Target, guanylate kinase from Rickettsia bellii: MTKNKGLIIILSSPSGAGKSSLAKALLEIDHNLRLSISATTRKPRPNEQDGVNYYFKTKVEFEKLVKQNQFLEHAKIYDNYYGTPKKHVENLLNQGLDVLFDIDWQGARSIKQNAVNAVSIFILPPNLEVLEQRLRNRAADNEEAIQLRMASAQAEISHSNEYDHIITNDDFNDTIQQIHTIILQERKKRN

Starting design, a 74-residue minibinder: MSEEDKEDLRRVIEDVLNQLTPEQRAIVEKKLTEKTIEQFFDVVEEIAESSGRDPLVIGSEAMTFFAKGVLARR

The two are predicted to dock like this:
């Protein structure tokens, strides 16, 4: 084996900036990318499969893994636990595959503190007016909810300067190419 | 969201308000009707579930920026 380990690629954005569509497109065009698969204690939905959408664990199984320090990060969200298994990510990286993390600034900060080969990318909307319109199209008719969602998005954006790269998602295809160029450049640096 | 979770978020709101001057607090409190507070719970819940992150941190930052927005528009 002559190749270096793969990269951790962190992709963050506020709601309404198009991150999920961008992540899906990147995974389709770059076969060296893999999405980080979280573990959870919630029950799978009918269309979900263990090891694909999540690693579905019982609460007892999850707590055992926490005690064994087998998560890169974990949290309790209301009634359920969520976490990023160390072994899955390490196995992919050891194969020379790059692992895409679709996470917020808190997760990005945690991973950057613990990984030497992480590259972080923040996706901005073109401006706050466009962001607001996208949120209004998704959130029906409640002005206060829109204002609260805008506030949360602005809080996310306030952390964008912590990232290695900041990209504005104005044109979808241009944004995909910019992100992919960054990934290819970072791969080249590793070799 | 449990009633305990909602009480935790109400403490987050109070913590944000306590960082304001009395005059600023009065302005922001006028916008924080019970309807708005219930909407705050809903927004935080949705974002926390979709992001997998700490709802108290989400709530604290969202409320901080909400207060800033209210004060900027006065």

The binder lays its third and fourth helices against a target helix running from about E144 to H159. It also reaches target D104, W105 and Q106, and a neighboring patch around I77 and Y78. All structures here are models, and each change's effect on binding is computed rather than measured. Every design is compared with its parent, the best design up to that point.

Problem: What does Q39R, in the binder's third helix, do?

Solution: It is predicted to be neutral, so the start remains the parent. Glutamine hydrogen-bonds to target N142. Arginine instead touches target A145 and forms a salt bridge with D141, but also sits near the positive R149. Attraction and repulsion may roughly cancel.

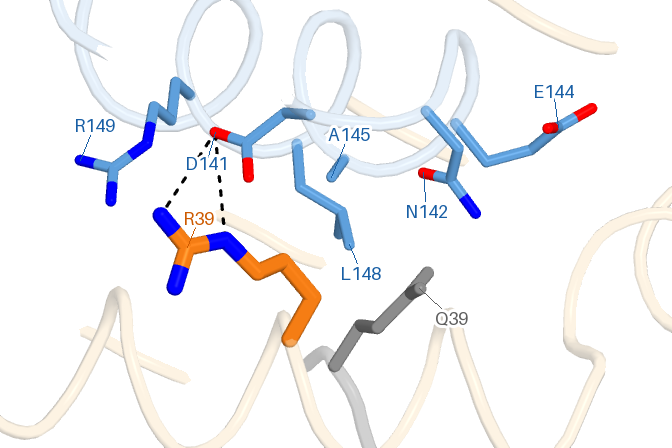
Q39R near target D141, N142, A145 and R149, with the old side chain gray, the new one orange and target residues blue. The close-ups each come from a single predicted structure, whose polar contacts are dashed; the discussion ignores those that don't recur across predictions.

Problem: How does S51R, at the end of the third helix, fare?

Solution: It gives a predicted gain and becomes the parent. Serine has no consistent partner, whereas the longer arginine forms a salt bridge with target E156, hydrogen-bonds to the backbone of S13 and leans against D104. These additions apparently outweigh having the target's positive K19 nearby.

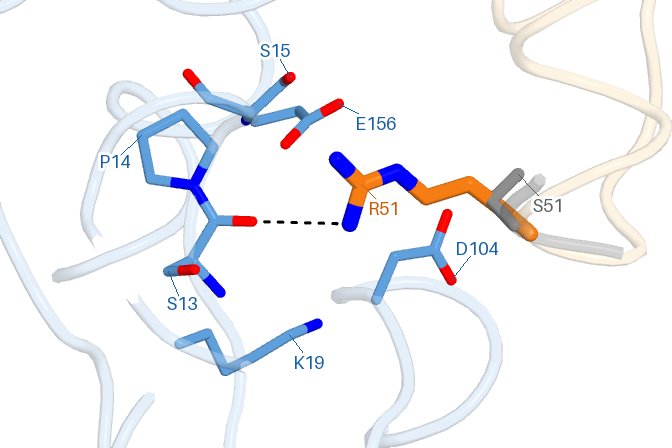
S51R with target S13, K19, D104 and E156.

Problem: What happens with R53L, in the loop between the third and fourth helices?

Solution: The predicted loss is large, and the parent stays. Leucine still touches target D104 and Q106, but cannot make arginine's salt bridges to target E73 and D104. This acidic patch seems to need a charged partner, and a hydrocarbon filling the space is a poor substitute.

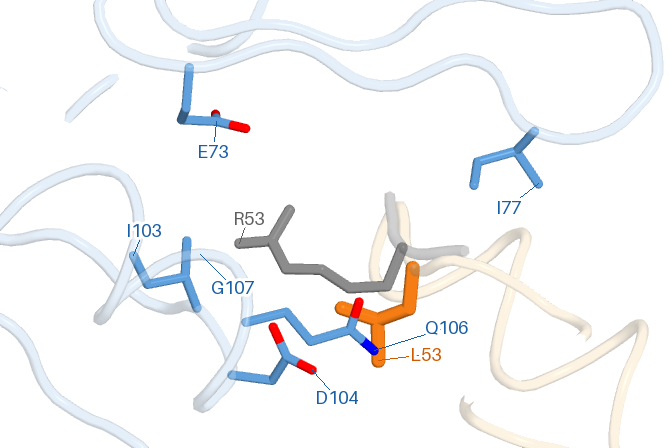
R53L with target E73, D104 and Q106.

Problem: What is the effect of F65N, in the fourth helix?

Solution: It is computed to be strongly unfavorable and is dropped. The phenylalanine ring spreads across target A151, Q154, A155 and S158, while asparagine reaches only A151, and the binder shifts position. Small side chains such as alanine leave a shallow surface on a helix, which a broad, nonpolar ring probably covers much better than a short amide.

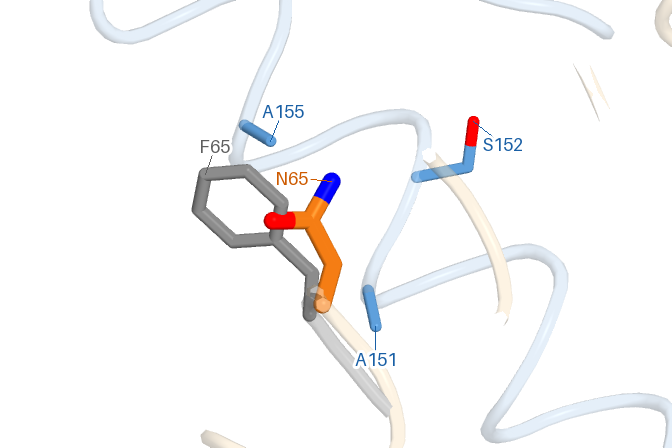
F65N with target A151, S152 and A155, the old binder overlaid on the new pose.

Problem: How does E49L, in the third helix, compare with the parent?

Solution: It scores about level and is not kept. Glutamate only grazes target I77 and Y82. Leucine settles against target Y78, a reasonable partner for a nonpolar group, while binder R51 loses touch with target D104. A new contact need not improve the interface as a whole.

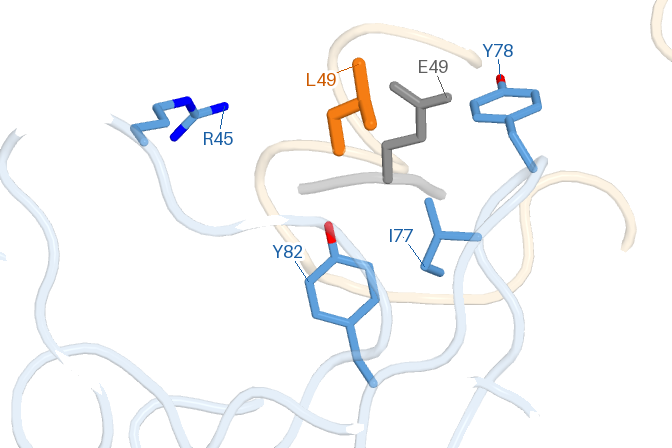
E49L with target I77, Y78 and Y82.

Problem: What about E45W, one helical turn earlier?

Solution: This design is expected to be a weaker binder and is set aside. Glutamate just brushes target Y78, and tryptophan lies against it more fully. Pairing aromatic rings looks attractive, and although binder Q39 slips off target A145, the contacts do not clearly explain the loss.

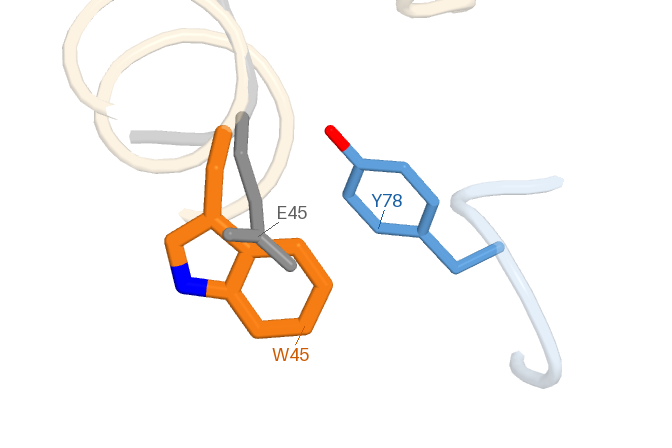
E45W beside target Y78.

Problem: What comes of Q39L/V57I/A62I, spanning the third and fourth helices?

Solution: It scores far below the parent and is discarded. In the parent, binder Q39 meets target A145, V57 meets target W105 and Q106, and A62 meets target S152. The variant cannot be placed reliably on the target, so its contacts are unknown. Extra bulk on the fourth helix might interfere with seating, but this design cannot assign blame to any one swap.

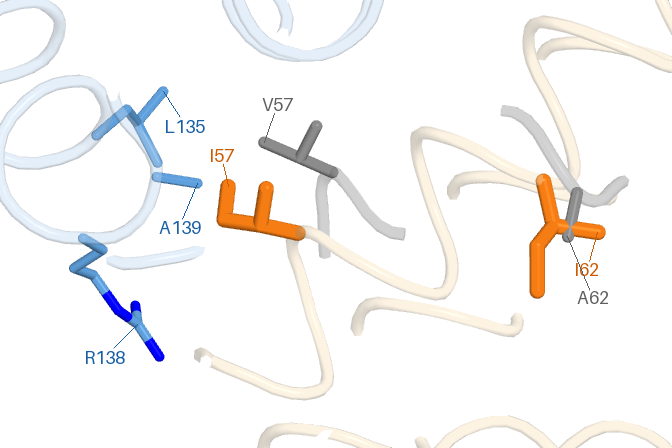
V57I/A62I with target L135, R138 and A139, the old binder overlaid on the new pose.

Problem: What does reversing a charge with R51E do?

Solution: It is predicted to be deleterious, so arginine stays. Glutamate pairs with target K19 and hydrogen-bonds to the backbone of D104, but gives up the salt bridge to E156 and the bond to S13. It also brings negative charge close to D104. Although this part of the target offers both charges, it appears to suit a positive residue better.

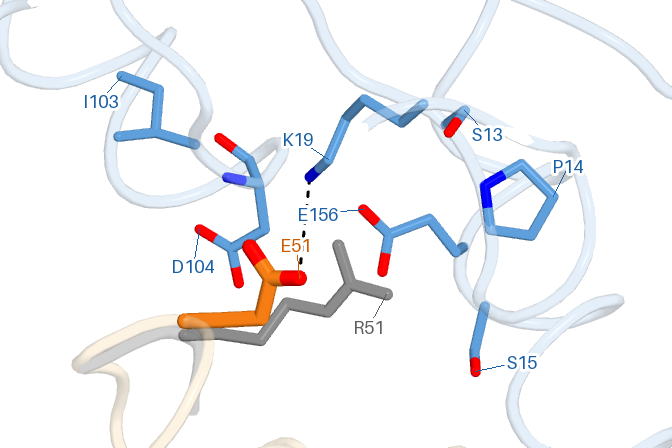
R51E with target S13, K19, D104 and E156.

Problem: How does A48S, in the third helix, turn out?

Solution: Predicted binding is essentially unchanged, and so is the parent. Alanine skims target I77, and serine skims both I77 and Y78. The added hydroxyl finds no steady hydrogen bond to the target, which may be why it matters so little.

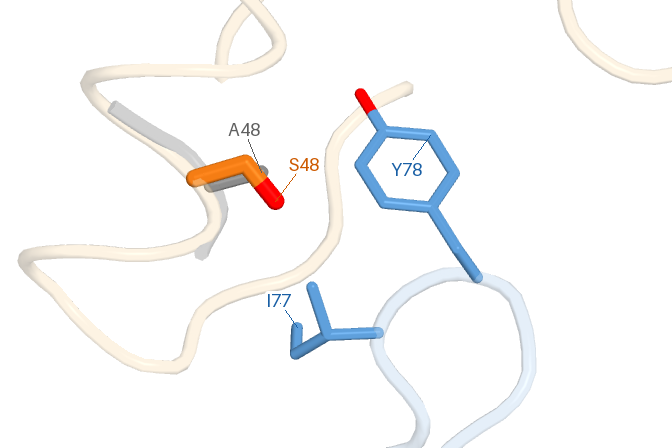
A48S with target I77 and Y78.

Problem: What is the result of F40Y/S50E/F66Y, across the third and fourth helices?

Solution: A slight predicted gain makes this the new parent. Binder Y40 keeps phenylalanine's contact with target L148. Y66 likewise stays against target Q147 and L148, and adds a hydrogen bond to E144. Binder E50 hydrogen-bonds to target S15, where serine had no lasting contact. Adding polar bonds while preserving ring packing plausibly helps, though the credit cannot be divided among the swaps.

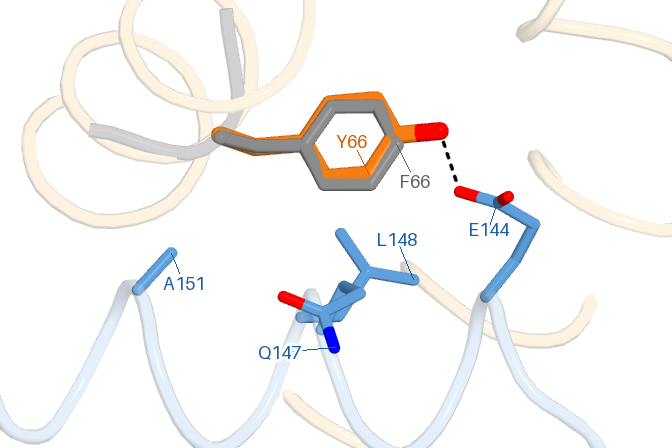
F66Y with target E144, Q147 and L148.

Problem: How does D5V, in the first helix, fare?

Solution: It scores slightly above the parent and is carried forward. Both side chains touch target Y78, but nonpolar valine may suit the ring better than a carboxylate does. The surroundings adjust too: binder E4 replaces M1 against Y78, and binder D8 hydrogen-bonds to it. Elsewhere, the backbone of binder E49 bonds to target R42, while binder R53 loses its bridge to target E73.

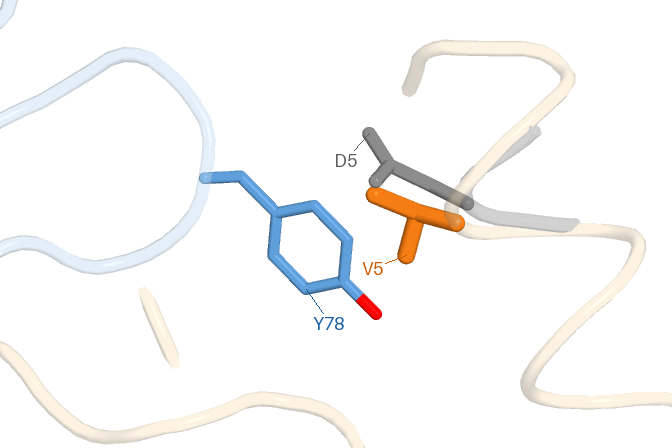
D5V beside target Y78.

Problem: What does K31W/E45A/R73N do, with a swap in each of the last three helices?

Solution: The combination is computed to be neutral and is not adopted. In the parent, K31 grazes target E144, E45 has no steady partner, and R73 hydrogen-bonds to target Q147. None of the replacements holds a target contact. These positions may be peripheral, or a new salt bridge from binder K35 to target E144 may compensate.

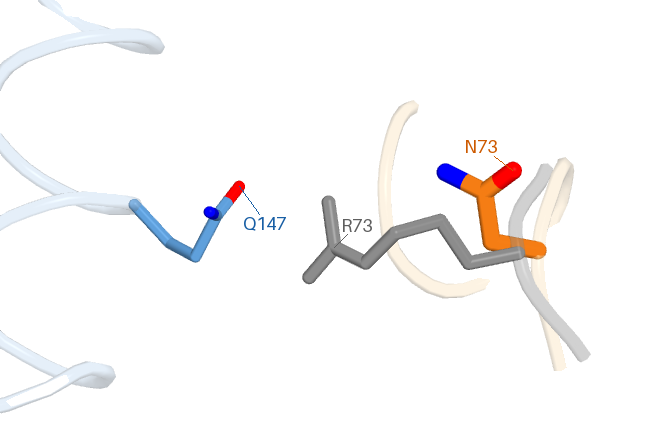
R73N with target Q147.

Problem: What about D54N/A62I/R74H, in and around the fourth helix?

Solution: It scores about the same as the parent, which is retained. Binder N54 rests against target I77, which aspartate only brushed, and I62 reaches target L148 as well as S152. Neither arginine nor histidine at binder position 74 engages the target. A level result could still hide opposing effects.

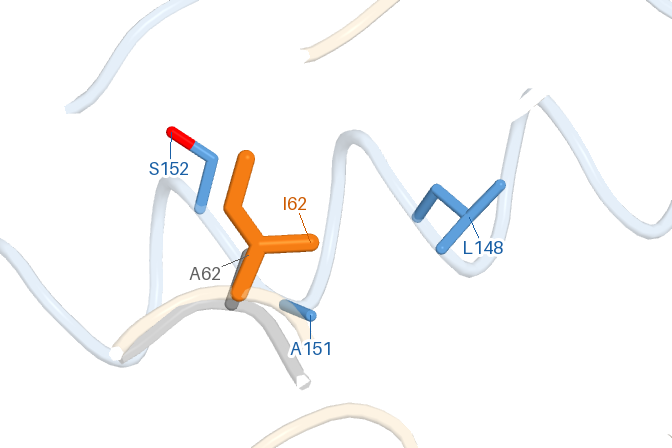
A62I, within D54N/A62I/R74H, with target L148, A151 and S152.

Problem: What does A62I do by itself?

Solution: Alone it brings a predicted loss, and alanine stays. Isoleucine still meets target S152, but binder E4, V5 and D8 all lose their contacts with target Y78. A branched side chain may nudge the binder enough to disturb a distant patch. Since the previous design tolerates the same swap, its cost seems to depend on what accompanies it.

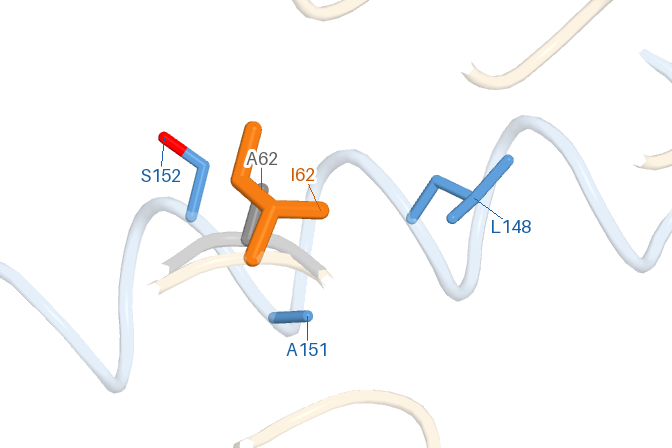
A62I alone, with target L148, A151 and S152.

Problem: How does R53K, which keeps the loop's positive charge, compare?

Solution: It is computed to be slightly unfavorable and is not kept. Lysine remains against target D104 and Q106 but lacks arginine's salt bridge to D104, which binder R51 now picks up. The penalty is much milder than leucine's on an earlier parent, suggesting that charge matters most and that arginine's forked tip adds a little more.

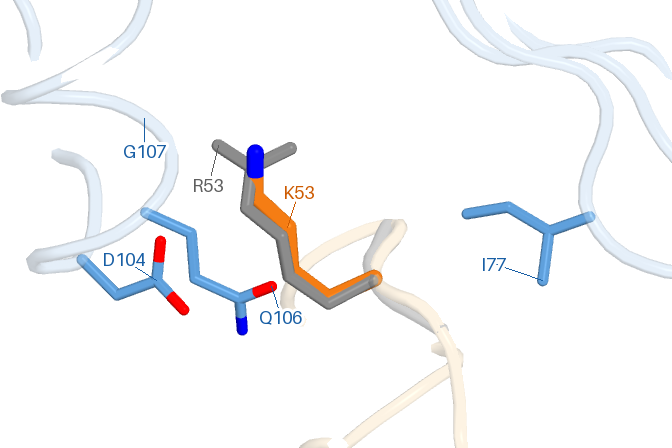
R53K with target D104, Q106 and G107.

Problem: What happens when A62S adds a hydroxyl to the fourth helix?

Solution: The design is expected to bind more weakly, so the parent stands. Serine keeps the contact with target S152 and even hydrogen-bonds to it, yet binder E4 and D8 let go of target Y78, and binder E49 loses its bond to target R42. A hydroxyl must shed water to enter an interface, and the new bond may not repay that cost.

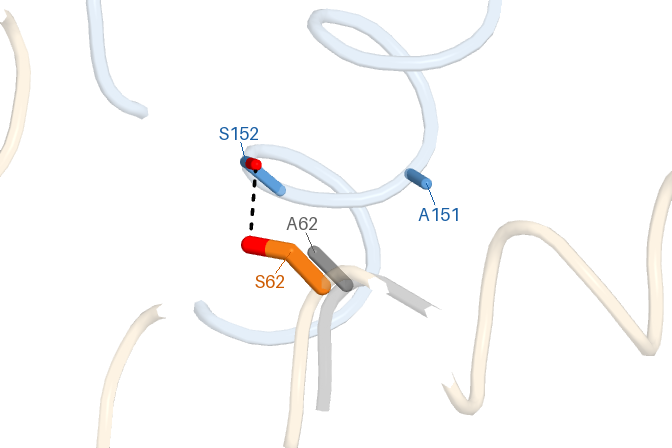
A62S with target A151 and S152.

Problem: What is the effect of D54W, in the loop before the fourth helix?

Solution: It is predicted to be deleterious and is left behind. Aspartate lightly touches target I77 and Y78, while tryptophan presses against I77. Again binder E4 and D8 part from target Y78, and the bond from binder E49 to target R42 disappears. The large ring may unsettle this region, whereas the smaller asparagine was tolerated, at least in combination.

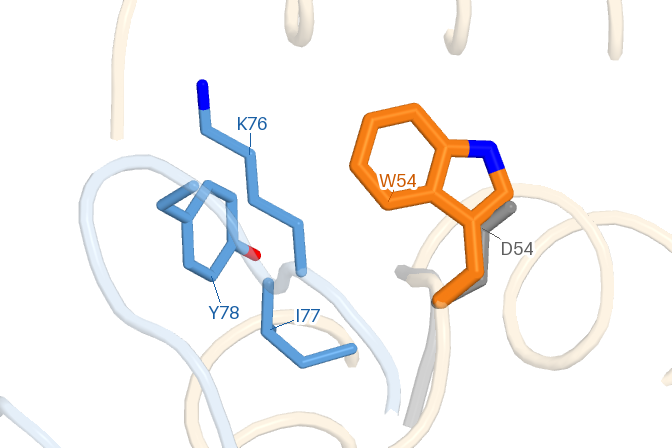
D54W with target K76, I77 and Y78.

The best design overall carries D5V/F40Y/S50E/S51R/F66Y and is expected to be a far stronger binder than the start: MSEEVKEDLRRVIEDVLNQLTPEQRAIVEKKLTEKTIEQYFDVVEEIAEERGRDPLVIGSEAMTFYAKGVLARR

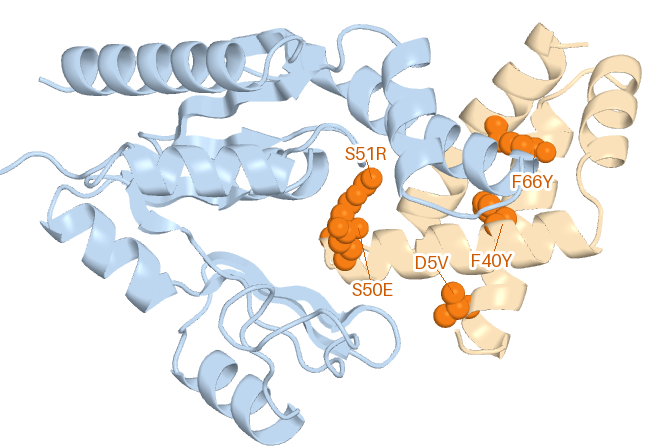
The final complex, with the target pale blue, the binder pale orange and side chains that differ from the start as orange spheres.

So what does this target want from a binder? Along the target helix, the predictions favor aromatic rings: binder F65 over target A151 to S158, and rings at binder positions 40 and 66 around target L148. Tyrosines at those two positions are slightly favored as a package with E50. Binder V43, E46, V57 and E61 fill out the modelled interface around target R149, W105 and H159, though none is varied alone.

Near the target's acidic D104 and E156, the predictions favor long, positive side chains, with arginine the best of those tried at binder positions 51 and 53. Beside target Y78, they slightly prefer valine to aspartate at binder position 5. Opposite target S152, they favor a small, nonpolar alanine at position 62.

The swaps they most discourage are those that remove the ring at binder position 65 or the charge at 53. They also weigh against glutamate at 51, tryptophan at 45 or 54, and serine or isoleucine alone at 62. Several of those make an appealing local contact, so judge each swap by what happens across the whole predicted interface.